# Reading a nanobody interface with BTNL8

Target, BTNL8 isoform 2 from Pongo abelii: MAFMLILVLSFYKLASGQWQVTGPGKFVQASVGEDAVFSCSLFPETSAEAMEVRFFRNQLHAVVHLYRDGEDWESKQMPQYRGRTELVKDSIAGGHVSLRLKNITPSDIGLYGCWFSSQIYDEEATWELRVAGQENPGGIGLEKKARPGRIERRPETCSGGDSGSRDSSPAALCF

Starting nanobody: DVQLVESGGGLVQPGGSLRLSCAASESIIEYYLMAWYRQGPGEQRELVAVIRNTGSKIYADSVKGRFTISRDNAKNMVYLLMSNLRPEDTAVYYCNRGSRGPWGQGTQVTVSS

Co-folded model of the target and the binder:
Amino acid sequence: MAFMLILVLSFYKLASGQWQVTGPGKFVQASVGEDAVFSCSLFPETSAEAMEVRFFRNQLHAVVHLYRDGEDWESKQMPQYRGRTELVKDSIAGGHVSLRLKNITPSDIGLYGCWFSSQIYDEEATWELRVAGQENPGGIGLEKKARPGRIERRPETCSGGDSGSRDSSPAALCF
Amino acid sequence: DVQLVESGGGLVQPGGSLRLSCAASESIIEYYLMAWYRQGPGEQRELVAVIRNTGSKIYADSVKGRFTISRDNAKNMVYLLMSNLRPEDTAVYYCNRGSRGPWGQGTQVTVSS
């Protein structure tokens, strides 16, 4: 029952041009001076080559790294991230990207996200970056009970694409 | 959570015009893809028009040349100007951020003589 529903929703999402974003989990751990890696992927597998991909801090407009039109755009990054990011795109045709954030400092602690946009659909995921040996926001250390401040993505099954809802449907079935 | 409220629907004769409005609760519509959808009686919800964060616009073939999507970022508003309306355009119209719910109540458009 649940397995069949998951399969139907996956086929529906694929047919409607919708996908979900999976981030690196609830948090990523790094040490001062090390690099942090944020892996994001699309499900079902969907090429992100022609998409806009944005890694952001707290809110979407606060750009950590921008990929658009097949290129990385350093001029759009917040100044504190320029020269410190590398987008690994080897598997972008399968919907997988990783952002390397170099030379972590305590000021990098906080909420991050990745956002993907096609012509007619967008989605995102968020996580917390924690720095070992530093007090993280909210006073929670390395415990796996720590959580990102919020989840931006909703499990919408509503349409995108052409007939594209459903939820229903071809339509994403809301609920 | 961004809330989206649709308005501007009504009863109109064939060939008439309406402008639908979508009010957003937060100043984020300029960063996200915004779209209008519609659902006729007994039908599945379908995409009508998209305005991308870049300003690019995409229309369903059935409305191309008759409908115009636009946005006013300062007012947090998305609009759908519908011209030369046909009975087939009768539906509940929904505004959404890239088909990402939650869906609002929508606004009813009825085209009939």

The site spans target strands bearing Glu52, Arg54, Arg68, Trp115, Ser117 and Asp122 to Glu124, and loops bearing Leu60, His61, Asp69 and Ser118 to Ile120. Numbering is sequential along each chain. All structures and binding changes here are computational predictions, not observations. Every mutation is in the nanobody, and each mutant is made from and compared with the best design so far.

## CDR3 and the target's Ile120 loop

Gly101 in CDR3 has no steady target contact. What does G101W do?

Result: Predicted binding is about the same, and the starting design stays. The pose shifts and contacts form elsewhere, but the tryptophan finds no steady partner, which may explain why its bulk is tolerated.

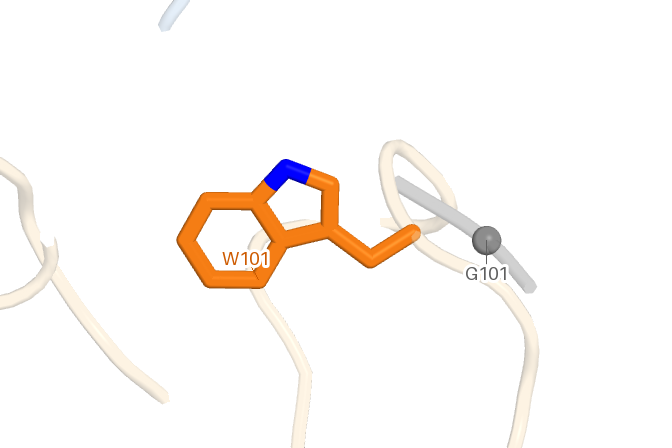
G101W, with the old binder laid onto the new pose, the old side chain gray and the new orange; target residues, blue in close-ups, are too distant to appear. Here and below, any dashes link polar atoms that lie close in one sampled model; the text follows the consensus of the predictions, so the two can differ.

Ile58 in CDR2 packs against the target's Gln119. How does I58Y fare?

Result: It is predicted to bind better and is carried forward. In a shifted pose, Tyr58 rests on the target's Ile120, whose nonpolar side chain probably suits a broad ring.

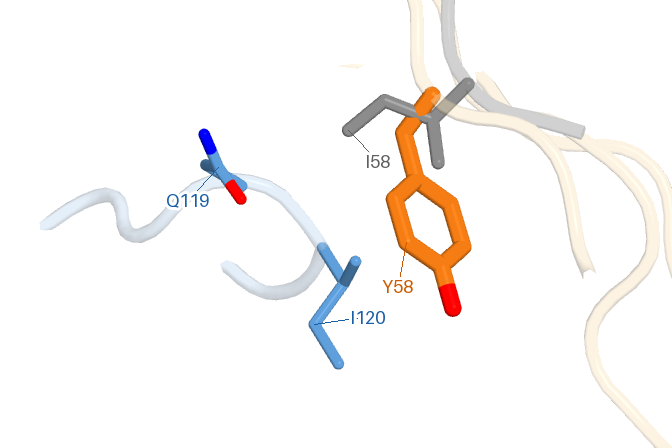
I58Y beside target Gln119 and Ile120.

Leu33 in CDR1 contacts target Ile120 and Tyr121, Arg52 in CDR2 meets Gln119 and hydrogen-bonds to the Ser118 backbone, and Tyr58 lies on Ile120. What follows from L33H+R52Y+Y58M?

Result: Predicted binding is far weaker, with no reliable pose. Three contacts with one stretch of target change together, so none can be singled out.

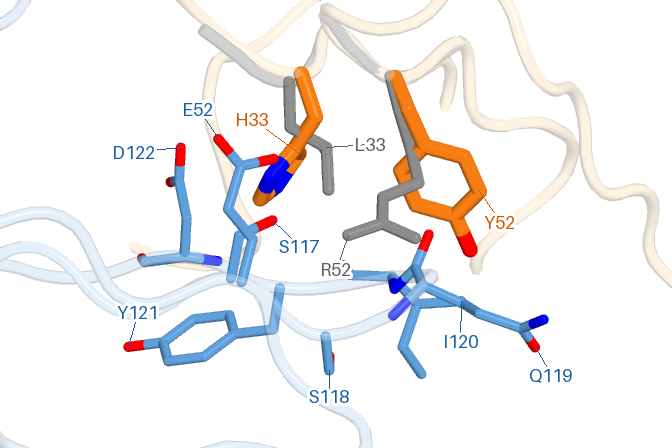
L33H+R52Y laid onto the earlier pose, near target Glu52 and Ser117 to Asp122.

## CDR1 and the acidic strand

Tyr31 in CDR1 leans on the target's His61, while Arg100 in CDR3 forms a salt bridge with its Glu123. What about Y31M+R100Y?

Result: The mutant comes out far behind in the prediction and cannot be placed confidently. Losing the ring, the positive charge or both could be responsible.

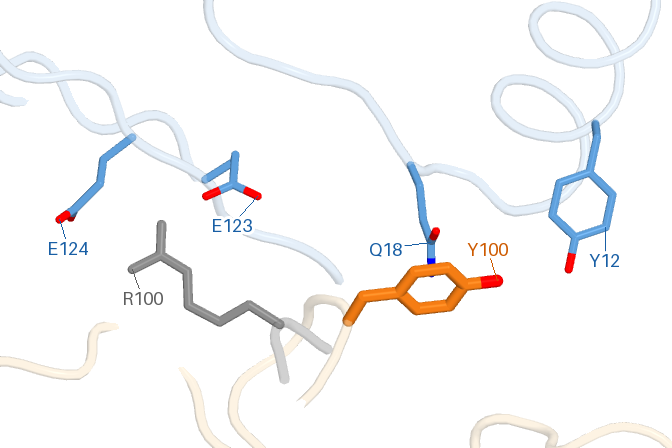
R100Y laid onto the earlier pose, near target Tyr12, Gln18, Glu123 and Glu124.

Tyr31, Tyr32 and Leu33 touch the target's His61, Leu60 and Trp115, and Ile120 and Tyr121, respectively. How does Y31I+Y32L+L33I compare?

Result: It is expected to be a much weaker binder, and its position is uncertain. Preserving nonpolar character across CDR1 does not seem to be enough.

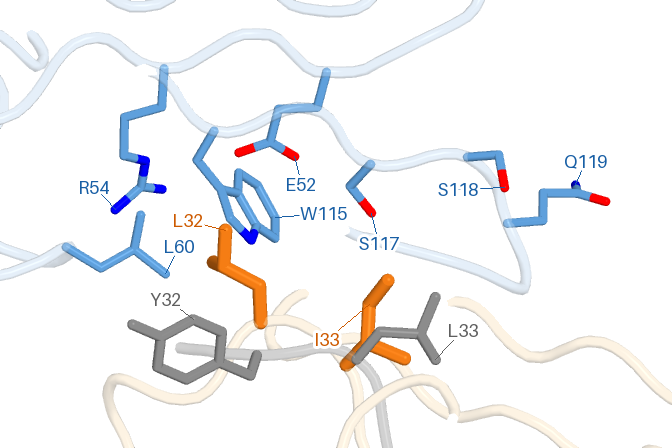
Y32L+L33I with target residues including Leu60, Trp115 and Ser117.

Val50 in CDR2 sits against target Ile120, and Arg100 pairs with target Glu123. What is the effect of V50H+R100T?

Result: The pair is predicted to be severely damaging, leaving no dependable pose. Histidine may fit poorly against the nonpolar Ile120, and threonine cannot form a salt bridge.

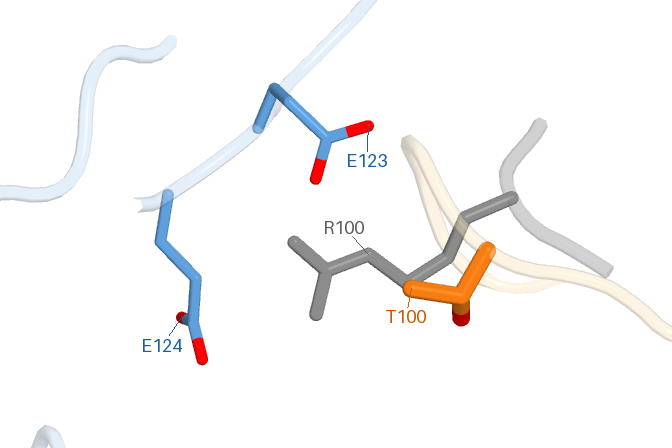
R100T laid onto the earlier pose, beside target Glu123 and Glu124.

With Tyr31 on target His61 and Arg100 bridging to target Glu123, what does Y31L+R100K do?

Result: Predicted binding is weaker. In a shifted pose, Lys100 forms salt bridges with target Asp122 and Glu123 and bonds to the Asp122 backbone, while Leu31 only grazes Leu60 and His61. Since the charge pairing survives, the missing ring is the likelier cost.

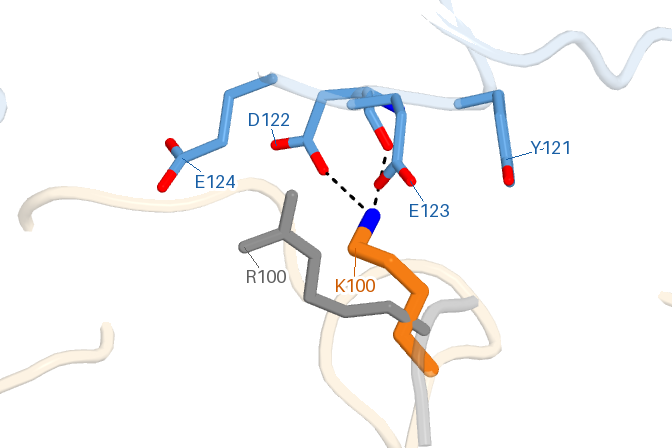
R100K beside target Tyr121 to Glu124.

## Around the target's Trp115 and Asp122

Tyr32 packs against target Leu60 and Trp115. Asn53 in CDR2 brushes target Glu52, Arg54 and Trp115, and Gly98 in CDR3 brushes Tyr121 and Asp122. How does Y32W+N53V+G98H fare?

Result: It is predicted to bind far worse, without a trustworthy pose. Two larger side chains may crowd the interface, and valine offers nothing to the charged neighbours.

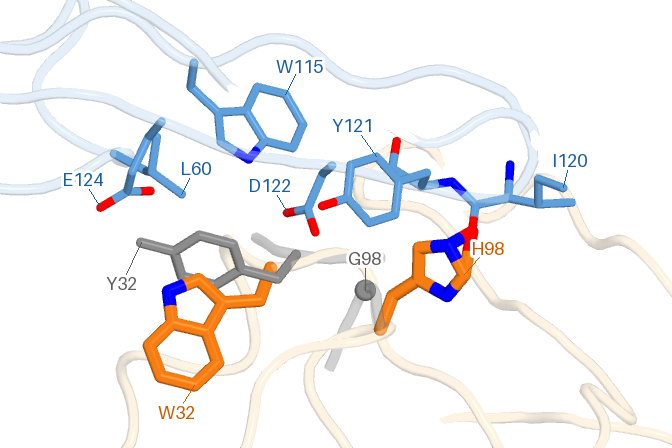
Y32W+G98H with target residues including Leu60, Trp115 and Asp122.

Tyr32 covers target Leu60 and Trp115, and Gly98 lightly touches target Tyr121 and Asp122. What happens with Y32L+G98S?

Result: Predicted binding is again much weaker, and no clear pose emerges. Leucine may cover less of Trp115, but the two mutations are not separated.

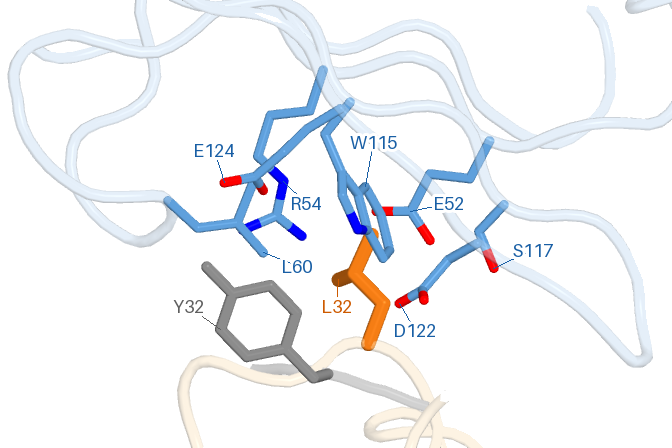
Y32L laid onto the earlier pose, near target residues including Leu60 and Trp115.

Gly98 skims target Tyr121 and Asp122, while Gly101 has no steady partner. What about G98S+G101P?

Result: This mutant comes out ahead in the prediction, and both mutations are kept. The pose shifts: Ser98 packs against target Tyr121 and hydrogen-bonds to the side chain and backbone of Asp122, and the nanobody's Arg97 gains salt bridges to Asp122 and Glu124. Pro101 makes no steady contact but may stiffen the loop. Serine at 98 is evidently workable in this setting.

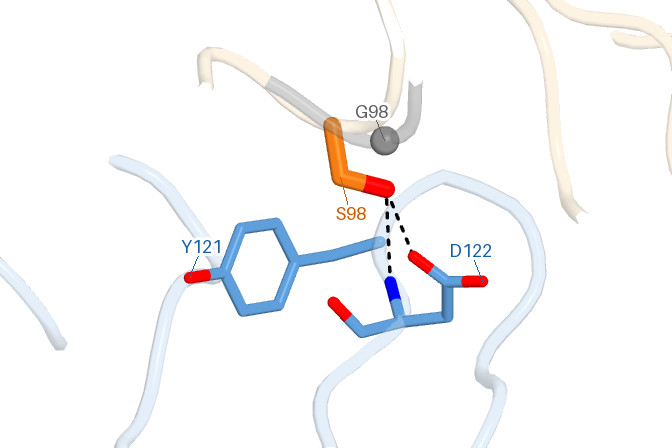
G98S, with the old binder laid onto the new pose, beside target Tyr121 and Asp122.

## CDR2 and its charged neighbours

Asn53 grazes target Glu52, Arg54 and Trp115, Tyr58 lies on target Gln119 and Ile120, and Ser99 in CDR3 hydrogen-bonds to target Gln18. How does N53D+Y58I+S99G compare?

Result: It is expected to be a weaker binder. Asp53 pairs with target Arg54 but sits near the like-charged Glu52. Ile58 keeps the same partners, Gly99 loses the Gln18 bond, and Arg100 loses its bond to the Asp122 backbone. Undoing the earlier gain at 58 plausibly contributes.

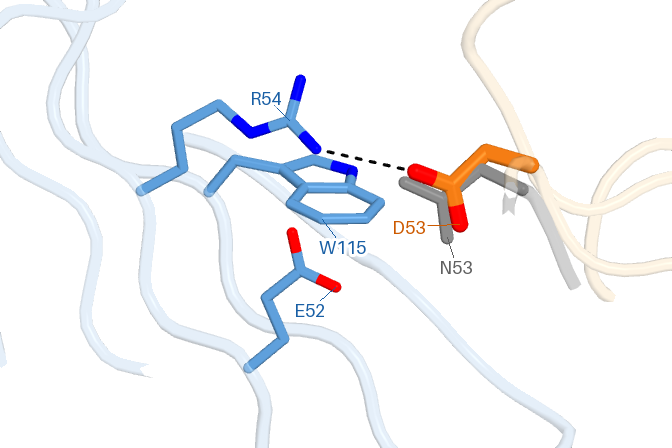
N53D among target Glu52, Arg54 and Trp115.

Thr54 in CDR2 makes only light contact with the target's Glu52. What does T54F do?

Result: The mutation is predicted to be damaging. The pose shifts and Phe54 presses against Glu52, probably a poor match between a nonpolar ring and a carboxylate.

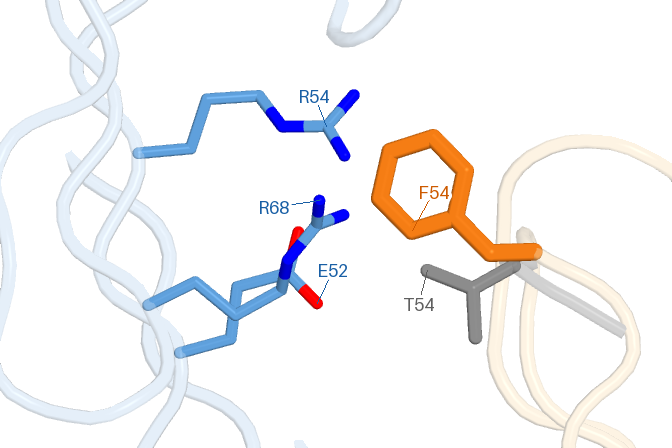
T54F, with the old binder laid onto the new pose, near target Glu52, Arg54 and Arg68.

Leu33 packs along target Ile120 to Asp122, with a backbone hydrogen bond to Asp122, while Asn53 skims target Glu52, Arg54 and Trp115. What follows from L33N+N53D?

Result: Predicted binding is stronger, and this becomes the best design so far. In a shifted pose, Asn33 lies on target Trp115 and hydrogen-bonds to Ser117 and Asp122. Asp53 again pairs with Arg54, close to Glu52. The nanobody's Tyr31 backbone gains a bond to target Arg54, and its Arg52 one to Ser117. This polar network seems to outweigh the contacts lost by Tyr32, with target Trp115 and Glu124, and by Val50, with Ile120.

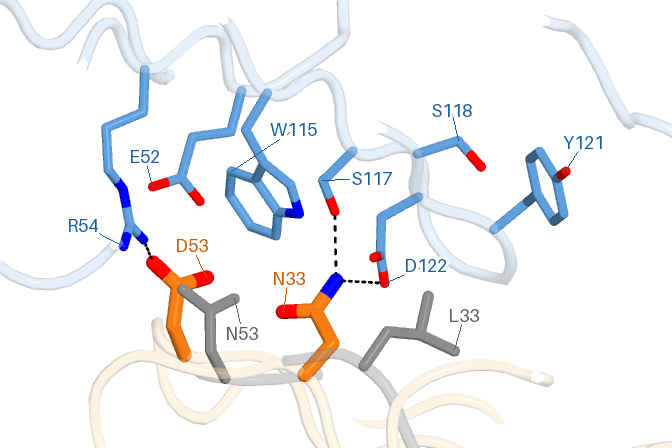
L33N+N53D with target residues including Arg54, Trp115, Ser117 and Asp122.

Tyr32 now rests on target Leu60, while Ser56 in CDR2 and Ser99 have no steady partners. How does Y32L+S56K+S99A fare?

Result: The combination is predicted to be advantageous and is carried forward. The pose shifts, and Lys56 forms a salt bridge with target Asp69, the likeliest source of the gain. Leu32 hardly reaches Leu60, Ala99 has no steady contact, and Ser98 loses its bond to the Asp122 backbone. Y32L may be affordable now because Tyr32 has already left Trp115.

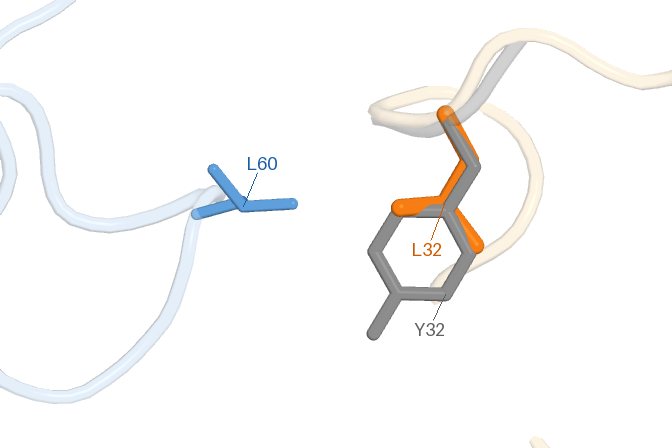
Y32L, with the old binder laid onto the new pose, beside target Leu60.

Thr54 contacts target Arg68, Lys56 pairs with target Asp69, and Ser98 hydrogen-bonds to target Asp122. What is the effect of T54W+K56I+S98T?

Result: The mutant is predicted to bind much worse and has no convincing pose. It gives up a salt bridge and again puts a ring at 54, and either could hurt.

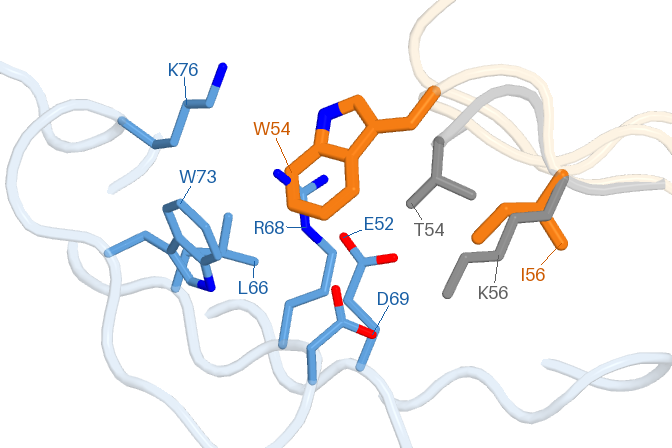
T54W+K56I laid onto the earlier pose, near target residues including Glu52, Arg68 and Asp69.

## Near the target's His61

Ile28 in CDR1 just reaches target His61, and Ala99 has no steady contact. What about I28V+A99T?

Result: It comes out behind in the prediction. The pose shifts, Val28 loses touch with the target, and Thr99 only brushes target Gln18 and Tyr121. Ser98 loses its hydrogen bond to Asp122, perhaps because its branched neighbour disturbs the loop.

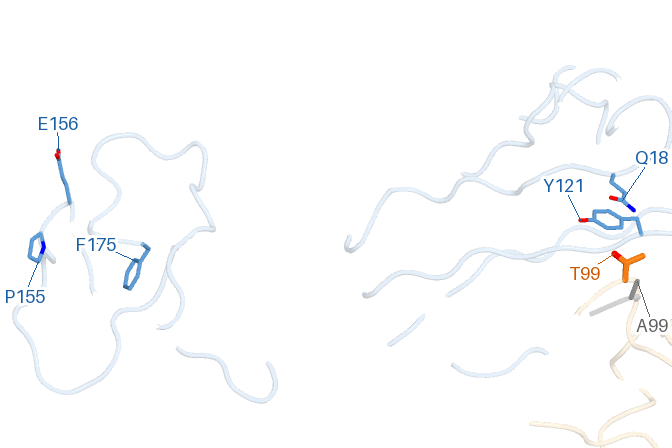
A99T with target residues including Gln18 and Tyr121.

Tyr31 packs against target His61, and its backbone bonds to target Arg54. What does Y31H do?

Result: Predicted binding is far weaker. His31 still meets His61, but the pose shifts and the Arg54 bond is absent. The larger tyrosine ring may hold CDR1 in place, which would fit the losses in every mutant that replaces it.

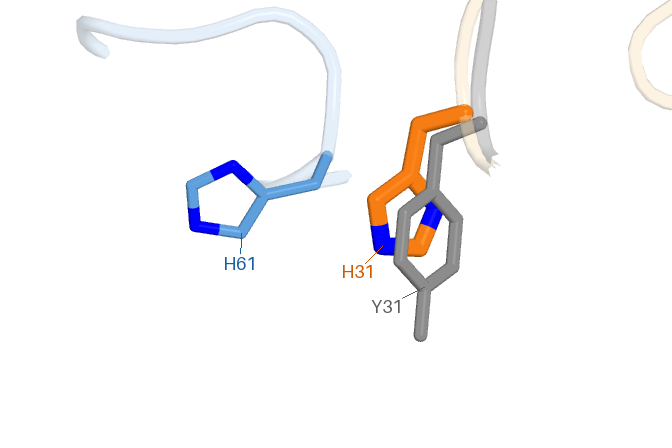
Y31H, with the old binder laid onto the new pose, beside target His61.

## What this target wants

The best design overall carries Y32L+L33N+N53D+S56K+I58Y+G98S+S99A+G101P. It is predicted to bind far better than the starting nanobody, with a confidently modelled interface.

Final nanobody: DVQLVESGGGLVQPGGSLRLSCAASESIIEYLNMAWYRQGPGEQRELVAVIRDTGKKYYADSVKGRFTISRDNAKNMVYLLMSNLRPEDTAVYYCNRSARPPWGQGTQVTVSS

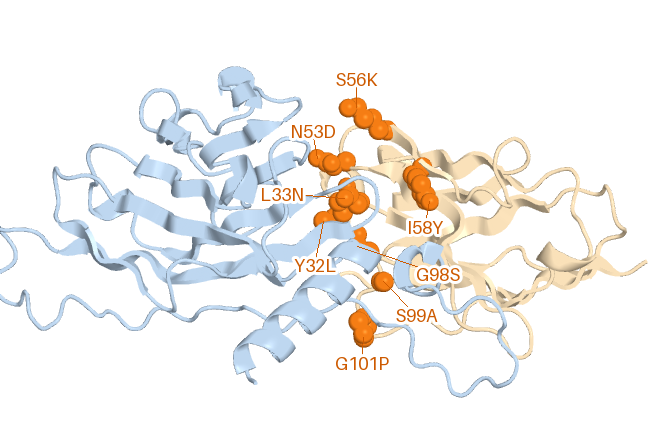
The final complex, with the target pale blue, the nanobody pale orange and side chains that differ from the start as orange spheres.

The predictions favor tyrosine at nanobody position 31, against target His61, and at 58, where it joins Leu47 and Val50 around target Ile120. Single mutations support both choices.

They also favor complementary charges: Arg97 and Arg100 facing the target's acidic Asp122 to Glu124, Lys56 facing Asp69, and Asp53 facing Arg54. The nanobody's Arg52 pairs with target Glu52 and bonds to Ser117 and Ser118. Small hydrogen-bonding side chains suit positions 33 and 98, near target Asp122. These preferences rest on combined mutations and modelled contacts, so individual contributions are uncertain.

The predictions argue against replacing Tyr31, removing the positive charge at 56 or 100, and placing a large ring at 54. Y32L, N53D and G98S each appear in both gains and losses, so judge them together with the residues around them.